# Substitutions in a nanobody against an Acetobacter cell surface protein

The target was a cell surface protein from Acetobacter.

Target sequence: MEGRMIPSSFLASRLGFSQVPLEEPAMAIPHALFVFLIESYLRSQPFHEEAYLRSNPDVAEALRAGHIPSAKEHYVTQGYWEERDGACPPFCEDWYLSQNPDVAVAVMQGECPSGAAHYTLYGRREGRCPCPELAPLYAAWQAVSAPAPQRAN

Starting nanobody sequence: EVQLVESGGGVVQPGGSLRLSCAASGFTFSDSEMYWYRQAAGIERELIASINSKGNTMYVDSVKGRFTISRDNSENTMYLQMNSLRAEDTGLYYCAASIEEVPGYYYDYWGQGTLVTVSS

All structures and binding effects described here were predicted by computation, and none is an experimental finding.

## Design 1: glutamate 33 to glutamine, tyrosine 35 to histidine, tyrosine 107 to phenylalanine

In the binder's CDR1 loop, Glu33 hydrogen-bonded to target Ser114 and Tyr35 rested on target Ala117. In CDR3, Tyr107 lay against target Pro90. The variant's predicted grip on the target loosened, so the starting design remained the running best. No reliable bound arrangement emerged, leaving the cause unclear.

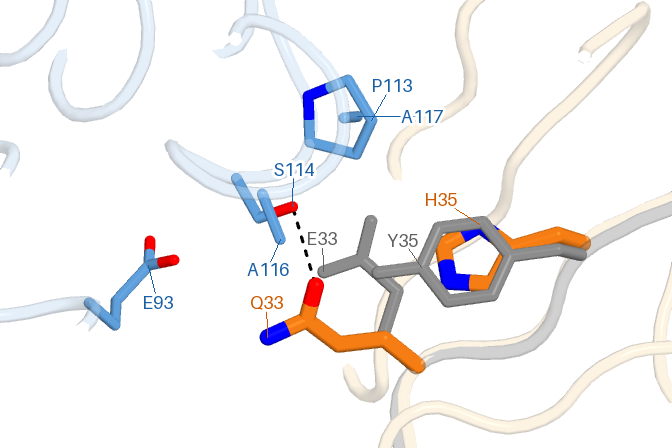
Glutamate 33 to glutamine and tyrosine 35 to histidine near target Ser114 and Ala117, with old side chains gray, new ones orange and target residues blue. These views use one predicted model apiece and draw its polar contacts as dashes; the text goes by what most predictions agree on, which may be fewer bonds.

## Design 2: tyrosine 109 to arginine

Binder Tyr109, in CDR3, leaned on target Arg54. Predicted affinity after the substitution stood about level with that of the running best, and it was not kept. The arginine still touched Arg54 and added a hydrogen bond to its backbone, a gain perhaps offset by bringing positive charges together.

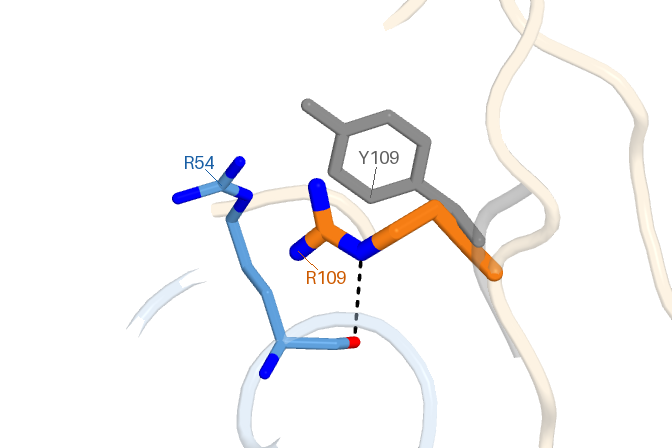
Tyrosine 109 to arginine beside target Arg54.

## Design 3: serine 98 to methionine, tyrosine 107 to arginine, aspartate 108 to serine

Within the binder's CDR3, Ser98 had no lasting target contact and Tyr107 touched target Pro90. Asp108 made a backbone hydrogen bond to target Ser55 but sat near the similarly negative target Asp85. With these substitutions on the binder, computed affinity increased, and this design became the running best.

Met98 settled against target Phe91 and Ala116. Arg107 kept the Pro90 contact, reached target Ala51 and hydrogen-bonded to the backbone of target Gly86 and Cys88, though it approached the positive target Arg54. Ser108 replaced a likely repulsion from Asp85 with a hydrogen bond. Any of these could have helped, and this design alone could not divide the credit.

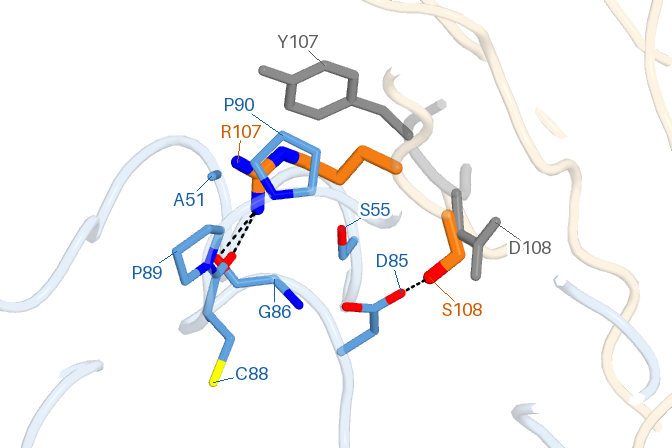
Tyrosine 107 to arginine and aspartate 108 to serine among target Ser55, Asp85, Gly86 and Cys88.

## Design 4: tyrosine 109 to arginine

In the new running best, binder Tyr109 still leaned on target Arg54. Basically, arginine here pushed predicted binding sharply upward, and it was carried forward.

Arg109 made the same contacts as in design 2, so these did not explain the difference. The changes at binder positions 98, 107 and 108 may have seated the loop so that its backbone hydrogen bond counted for more. The value of a substitution depended on the surrounding sequence.

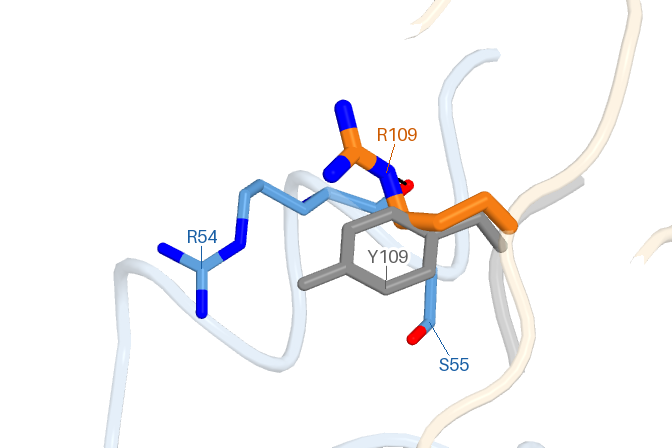
Tyrosine 109 to arginine beside target Arg54 and Ser55.

## Design 5: tyrosine 35 to methionine, serine 50 to phenylalanine, methionine 58 to lysine

Binder Tyr35 touched target Ala117. In CDR2, Ser50 grazed target Pro113 and Ala117, while Met58 covered target Cys112, Pro113 and Leu121. This variant was predicted to be a much weaker binder than the running best. It could not be placed with confidence, but a bulky ring or a charge may have suited this largely nonpolar patch poorly.

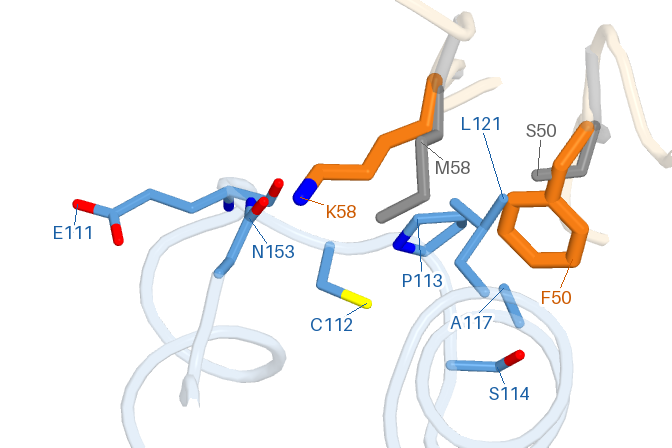
Methionine 58 to lysine and serine 50 to phenylalanine, overlaid on the earlier design's pose near target Pro113, Ala117 and Leu121.

## Design 6: arginine 107 to phenylalanine

Binder Arg107 touched target Ala51 and Pro90 and bonded to the backbone of target Gly86 and Cys88. Phenylalanine appeared to impair modelled binding severely. Its position was uncertain, but its ring cannot donate hydrogen bonds to backbone carbonyls, a plausible reason for the loss.

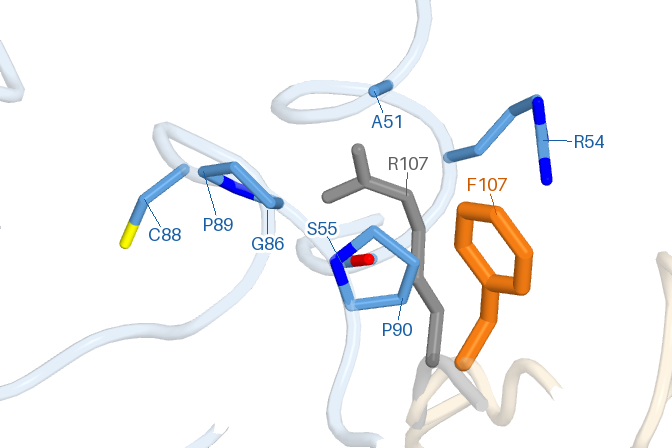
Arginine 107 to phenylalanine near target Gly86, Cys88 and Pro90.

## Design 7: asparagine 52 to isoleucine, asparagine 56 to serine, serine 108 to asparagine

Binder Asn52 and Asn56, in CDR2, touched target Pro113, with Asn52 bonding to its backbone. Binder Ser108 hydrogen-bonded to target Ser55 and Asp85. The variant's computed grip loosened greatly compared with the running best.

Ile52 kept the contact without the hydrogen bond, Ser56 lost steady contact, and Asn108 gave up the backbone bond to Asp85. Losses in either loop could have been responsible.

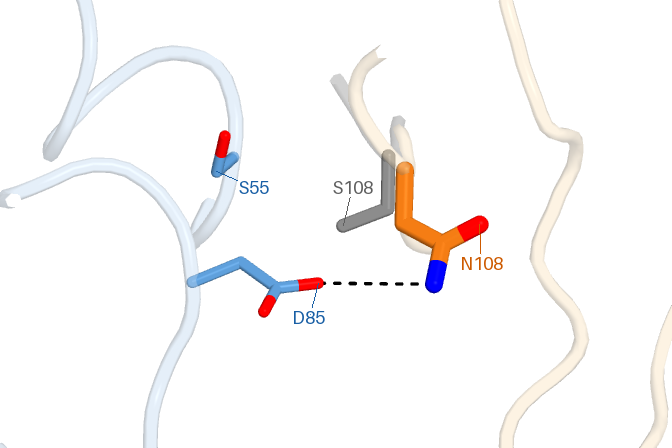
Serine 108 to asparagine beside target Ser55 and Asp85.

## Design 8: serine 108 to phenylalanine

Binder Ser108 held target Asp85 through both backbone and side chain. Predicted affinity after this substitution stood far below that of the running best. The ring lay against target Asp85 and Thr120, but the hydrogen bonds to Asp85 disappeared. Extra nonpolar contact seemed a poor exchange beside a carboxylate.

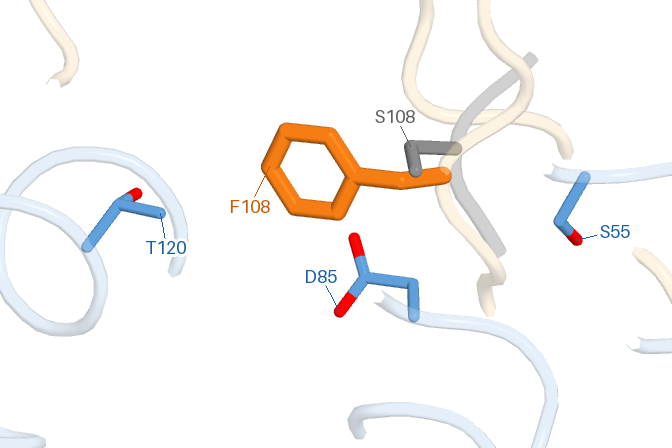
Serine 108 to phenylalanine near target Ser55, Asp85 and Thr120.

## Design 9: arginine 107 to tyrosine

This substitution restored the starting residue where binder Arg107 bonded to target Gly86 and Cys88. With tyrosine back on the binder, computed affinity decreased steeply relative to the running best.

Tyr107 touched only target Pro90, and binder Ser108 lost its backbone bond to target Asp85. This reversal isolated the arginine's importance and suggested that it also steadied its neighbor.

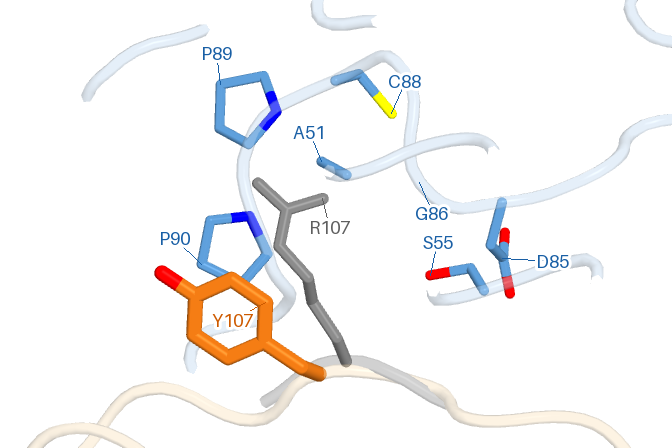
Arginine 107 to tyrosine near target Asp85, Gly86, Cys88 and Pro90.

## Design 10: serine 50 to leucine

Binder Ser50 only brushed target Pro113 and Ala117. Basically, leucine moved predicted binding almost nowhere, and it was not kept. It made fuller contact with both residues, so the cost of fitting a larger side chain may have cancelled the benefit.

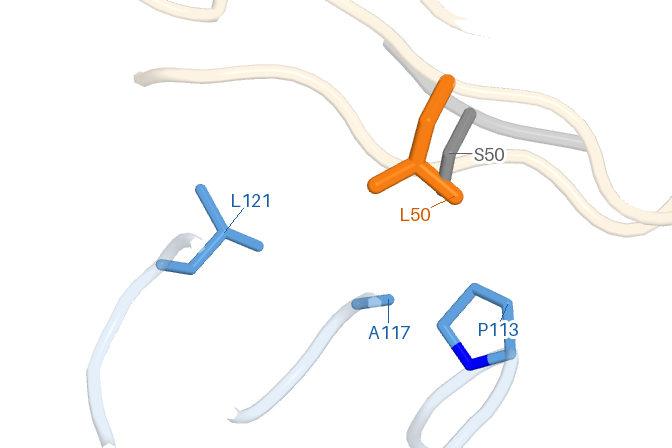
Serine 50 to leucine near target Pro113, Ala117 and Leu121.

## Design 11: methionine 58 to leucine, serine 108 to histidine, arginine 109 to tyrosine

Binder Met58 covered target Cys112, Pro113 and Leu121, while binder Ser108 bonded to target Ser55 and Asp85, and binder Arg109 to target Arg54. The variant was expected to be a far weaker binder than the running best.

Leu58 no longer reached Cys112, His108 lost the backbone bond to Asp85, and Tyr109 made no hydrogen bond to Arg54. Design 4 made the last change a likely contributor, without clearing the others.

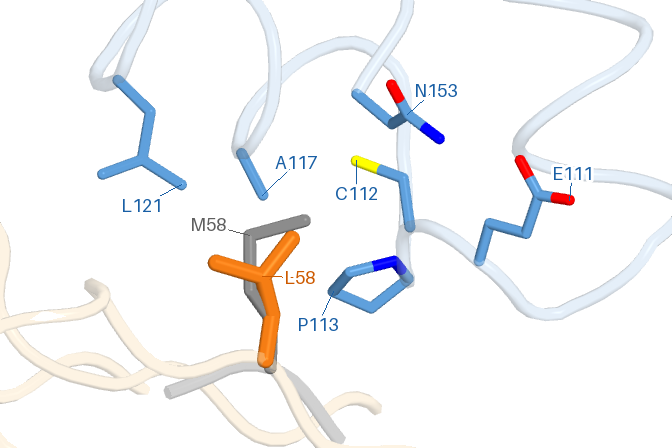
Methionine 58 to leucine near target Cys112, Pro113 and Leu121.

## Design 12: arginine 107 to methionine

Binder Arg107 combined a long, flexible chain with a tip that bonded to target Gly86 and Cys88. Methionine appeared to impair predicted binding heavily. It touched target Gly86 and Pro90 without those bonds, and binder Ser108 and Arg109 also lost hydrogen bonding to the target. Length and flexibility alone were apparently not enough.

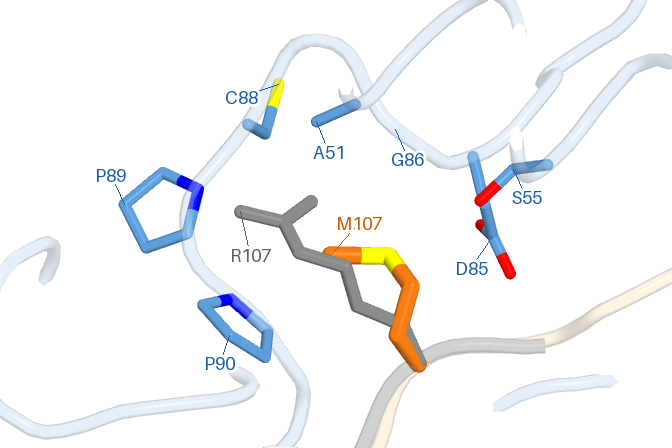
Arginine 107 to methionine near target Gly86, Cys88 and Pro90.

## Design 13: serine 108 to lysine

Binder Ser108 sat hydrogen-bonded against the negative target Asp85. With lysine there, the modelled grip became much looser than that of the running best.

Lys108 formed no salt bridge with Asp85 and lost the hydrogen bonds to it. It bonded instead to target Thr120, near the positive target Arg124. The side chain was probably too long to use the opposite charge beside it.

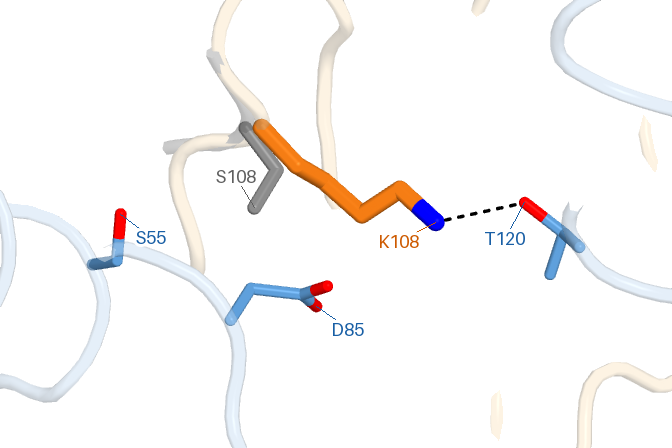
Serine 108 to lysine near target Ser55, Asp85 and Thr120.

## Design 14: asparagine 56 to arginine, tyrosine 106 to lysine, serine 108 to aspartate

Binder Asn56 touched target Pro113. In CDR3, Tyr106 paired backbones with target Phe91 and rested on target Glu93, while Ser108 held target Asp85. Computed affinity after these substitutions stood far below that of the running best. No dependable complex was obtained, so renewed repulsion between binder Asp108 and target Asp85 was only one possible cause.

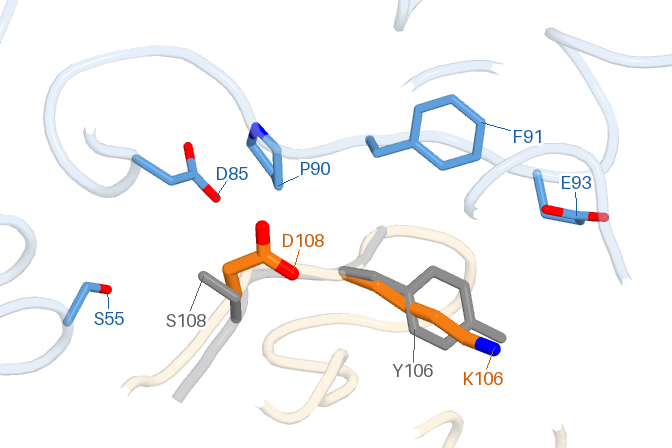
Serine 108 to aspartate and tyrosine 106 to lysine near target Asp85, Phe91 and Glu93.

## Design 15: arginine 107 to leucine

Binder Arg107 spanned target Ala51, Gly86, Cys88 and Pro90. With leucine on the binder, predicted affinity decreased relative to the running best, though less severely than with the other replacements here. Leu107 touched target Ala51 and Ser55, which may have partly compensated for the missing hydrogen bonds.

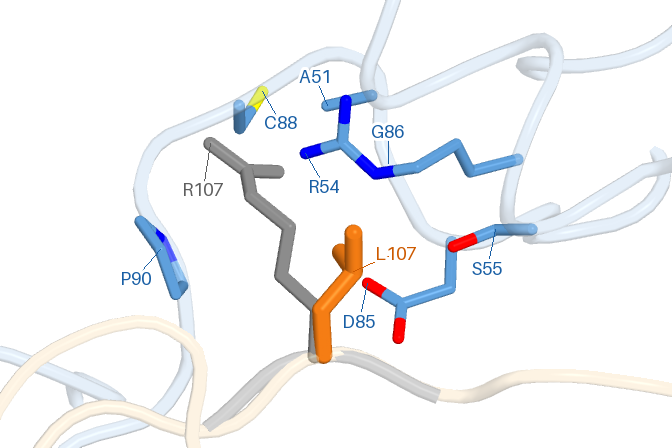
Arginine 107 to leucine near target Ala51, Ser55, Gly86 and Cys88.

## Design 16: serine 50 to valine

Binder Ser50 still made only glancing contact with target Pro113 and Ala117. Basically, valine pushed predicted binding upward, and this design became the running best.

Val50 nestled against both nonpolar residues. Leucine had reached the same partners without a gain, so the contacts alone did not explain the result. Valine's compact shape probably fitted the space more easily.

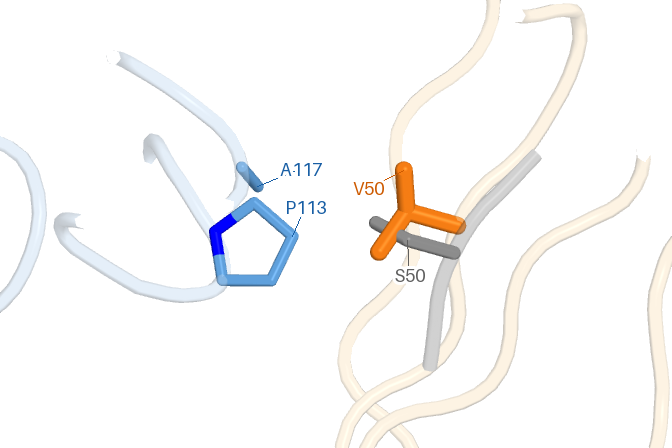
Serine 50 to valine beside target Pro113 and Ala117.

## Design 17: asparagine 52 to aspartate, asparagine 56 to arginine, tyrosine 105 to asparagine

Binder Asn52 bonded to the backbone of target Pro113, and binder Asn56 skimmed target Gly110 and Pro113. In CDR3, Tyr105 lay across target Pro90, Cys92 and Glu133, hydrogen-bonding to the last. The variant was modelled as a much weaker binder than the running best.

Asp52 lost the bond to Pro113, although Arg56 gained one, and Asn105 retained only Pro90. Losing the broad ring and its hydroxyl was a plausible cost, but it was not tested alone.

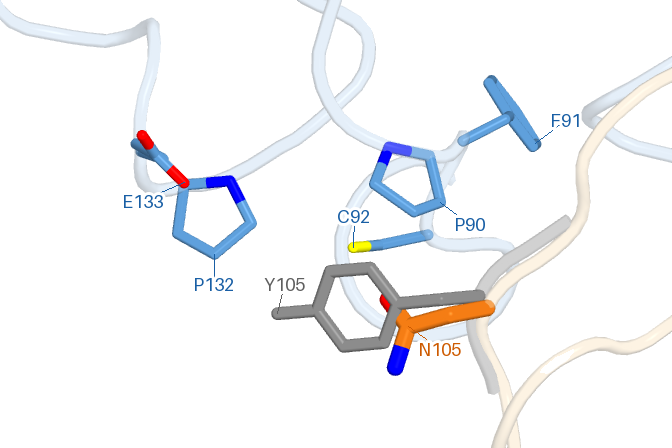
Tyrosine 105 to asparagine near target Pro90, Cys92 and Glu133.

## Design 18: glutamate 33 to threonine

Binder Glu33 hydrogen-bonded to target Ser114. Threonine appeared to impair computed binding greatly and was not kept. It scarcely reached Ser114, and new contacts from binder Tyr35 and Met98 to target Ala117 and Ala116 did not compensate. Glutamate's reach and its charged hydrogen-bond acceptor probably mattered here.

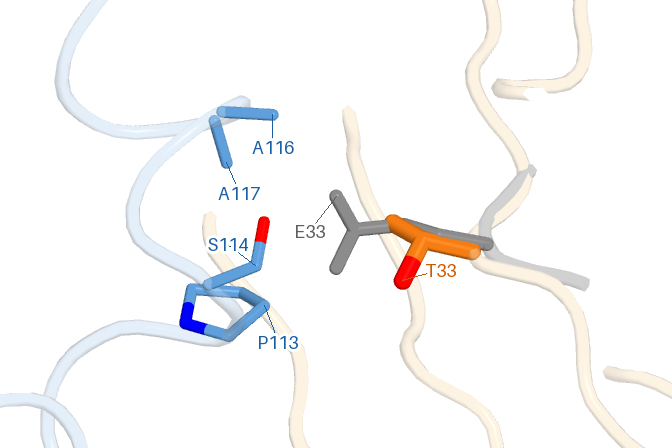
Glutamate 33 to threonine near target Ser114, Ala116 and Ala117.

## The final design and what this target wanted

The overall best was design 16, predicted to bind far better than the start, with a confidently modelled interface. It carried serine 50 to valine, serine 98 to methionine, tyrosine 107 to arginine, aspartate 108 to serine and tyrosine 109 to arginine.

Final sequence: EVQLVESGGGVVQPGGSLRLSCAASGFTFSDSEMYWYRQAAGIERELIAVINSKGNTMYVDSVKGRFTISRDNSENTMYLQMNSLRAEDTGLYYCAAMIEEVPGYYRSRWGQGTLVTVSS

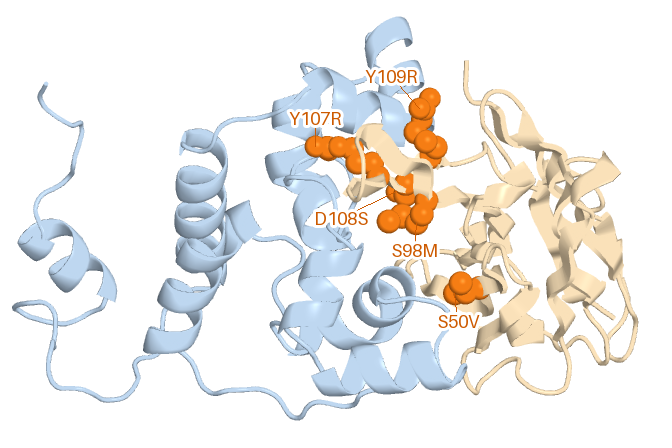
The final complex, with the target pale blue, the binder pale orange and side chains that differ from the start shown as orange spheres.

The predictions favored a hydrogen-bonding stretch in the binder's CDR3: arginine at 107 for the backbone of target Gly86 and Cys88, and a small, neutral serine at 108 for target Asp85. Arginine at 109, facing target Arg54, helped only after the loop's other substitutions were in place. Binder Met98 was never tested alone and had no steady contact in the final complex.

Elsewhere on the binder, they favored glutamate at 33 to reach target Ser114 and a compact, nonpolar valine at 50 against target Pro113 and Ala117. Keeping the binder's hydrogen-bond donor Asn52, nonpolar Met58 and aromatic Tyr105 and Tyr106 also looked prudent, though these were changed only in combination.

The predictions disfavored aromatic or nonpolar replacements at binder position 107, bulky or long side chains at 108, and the shorter threonine at 33. At each, new contacts failed to make up for lost hydrogen bonds.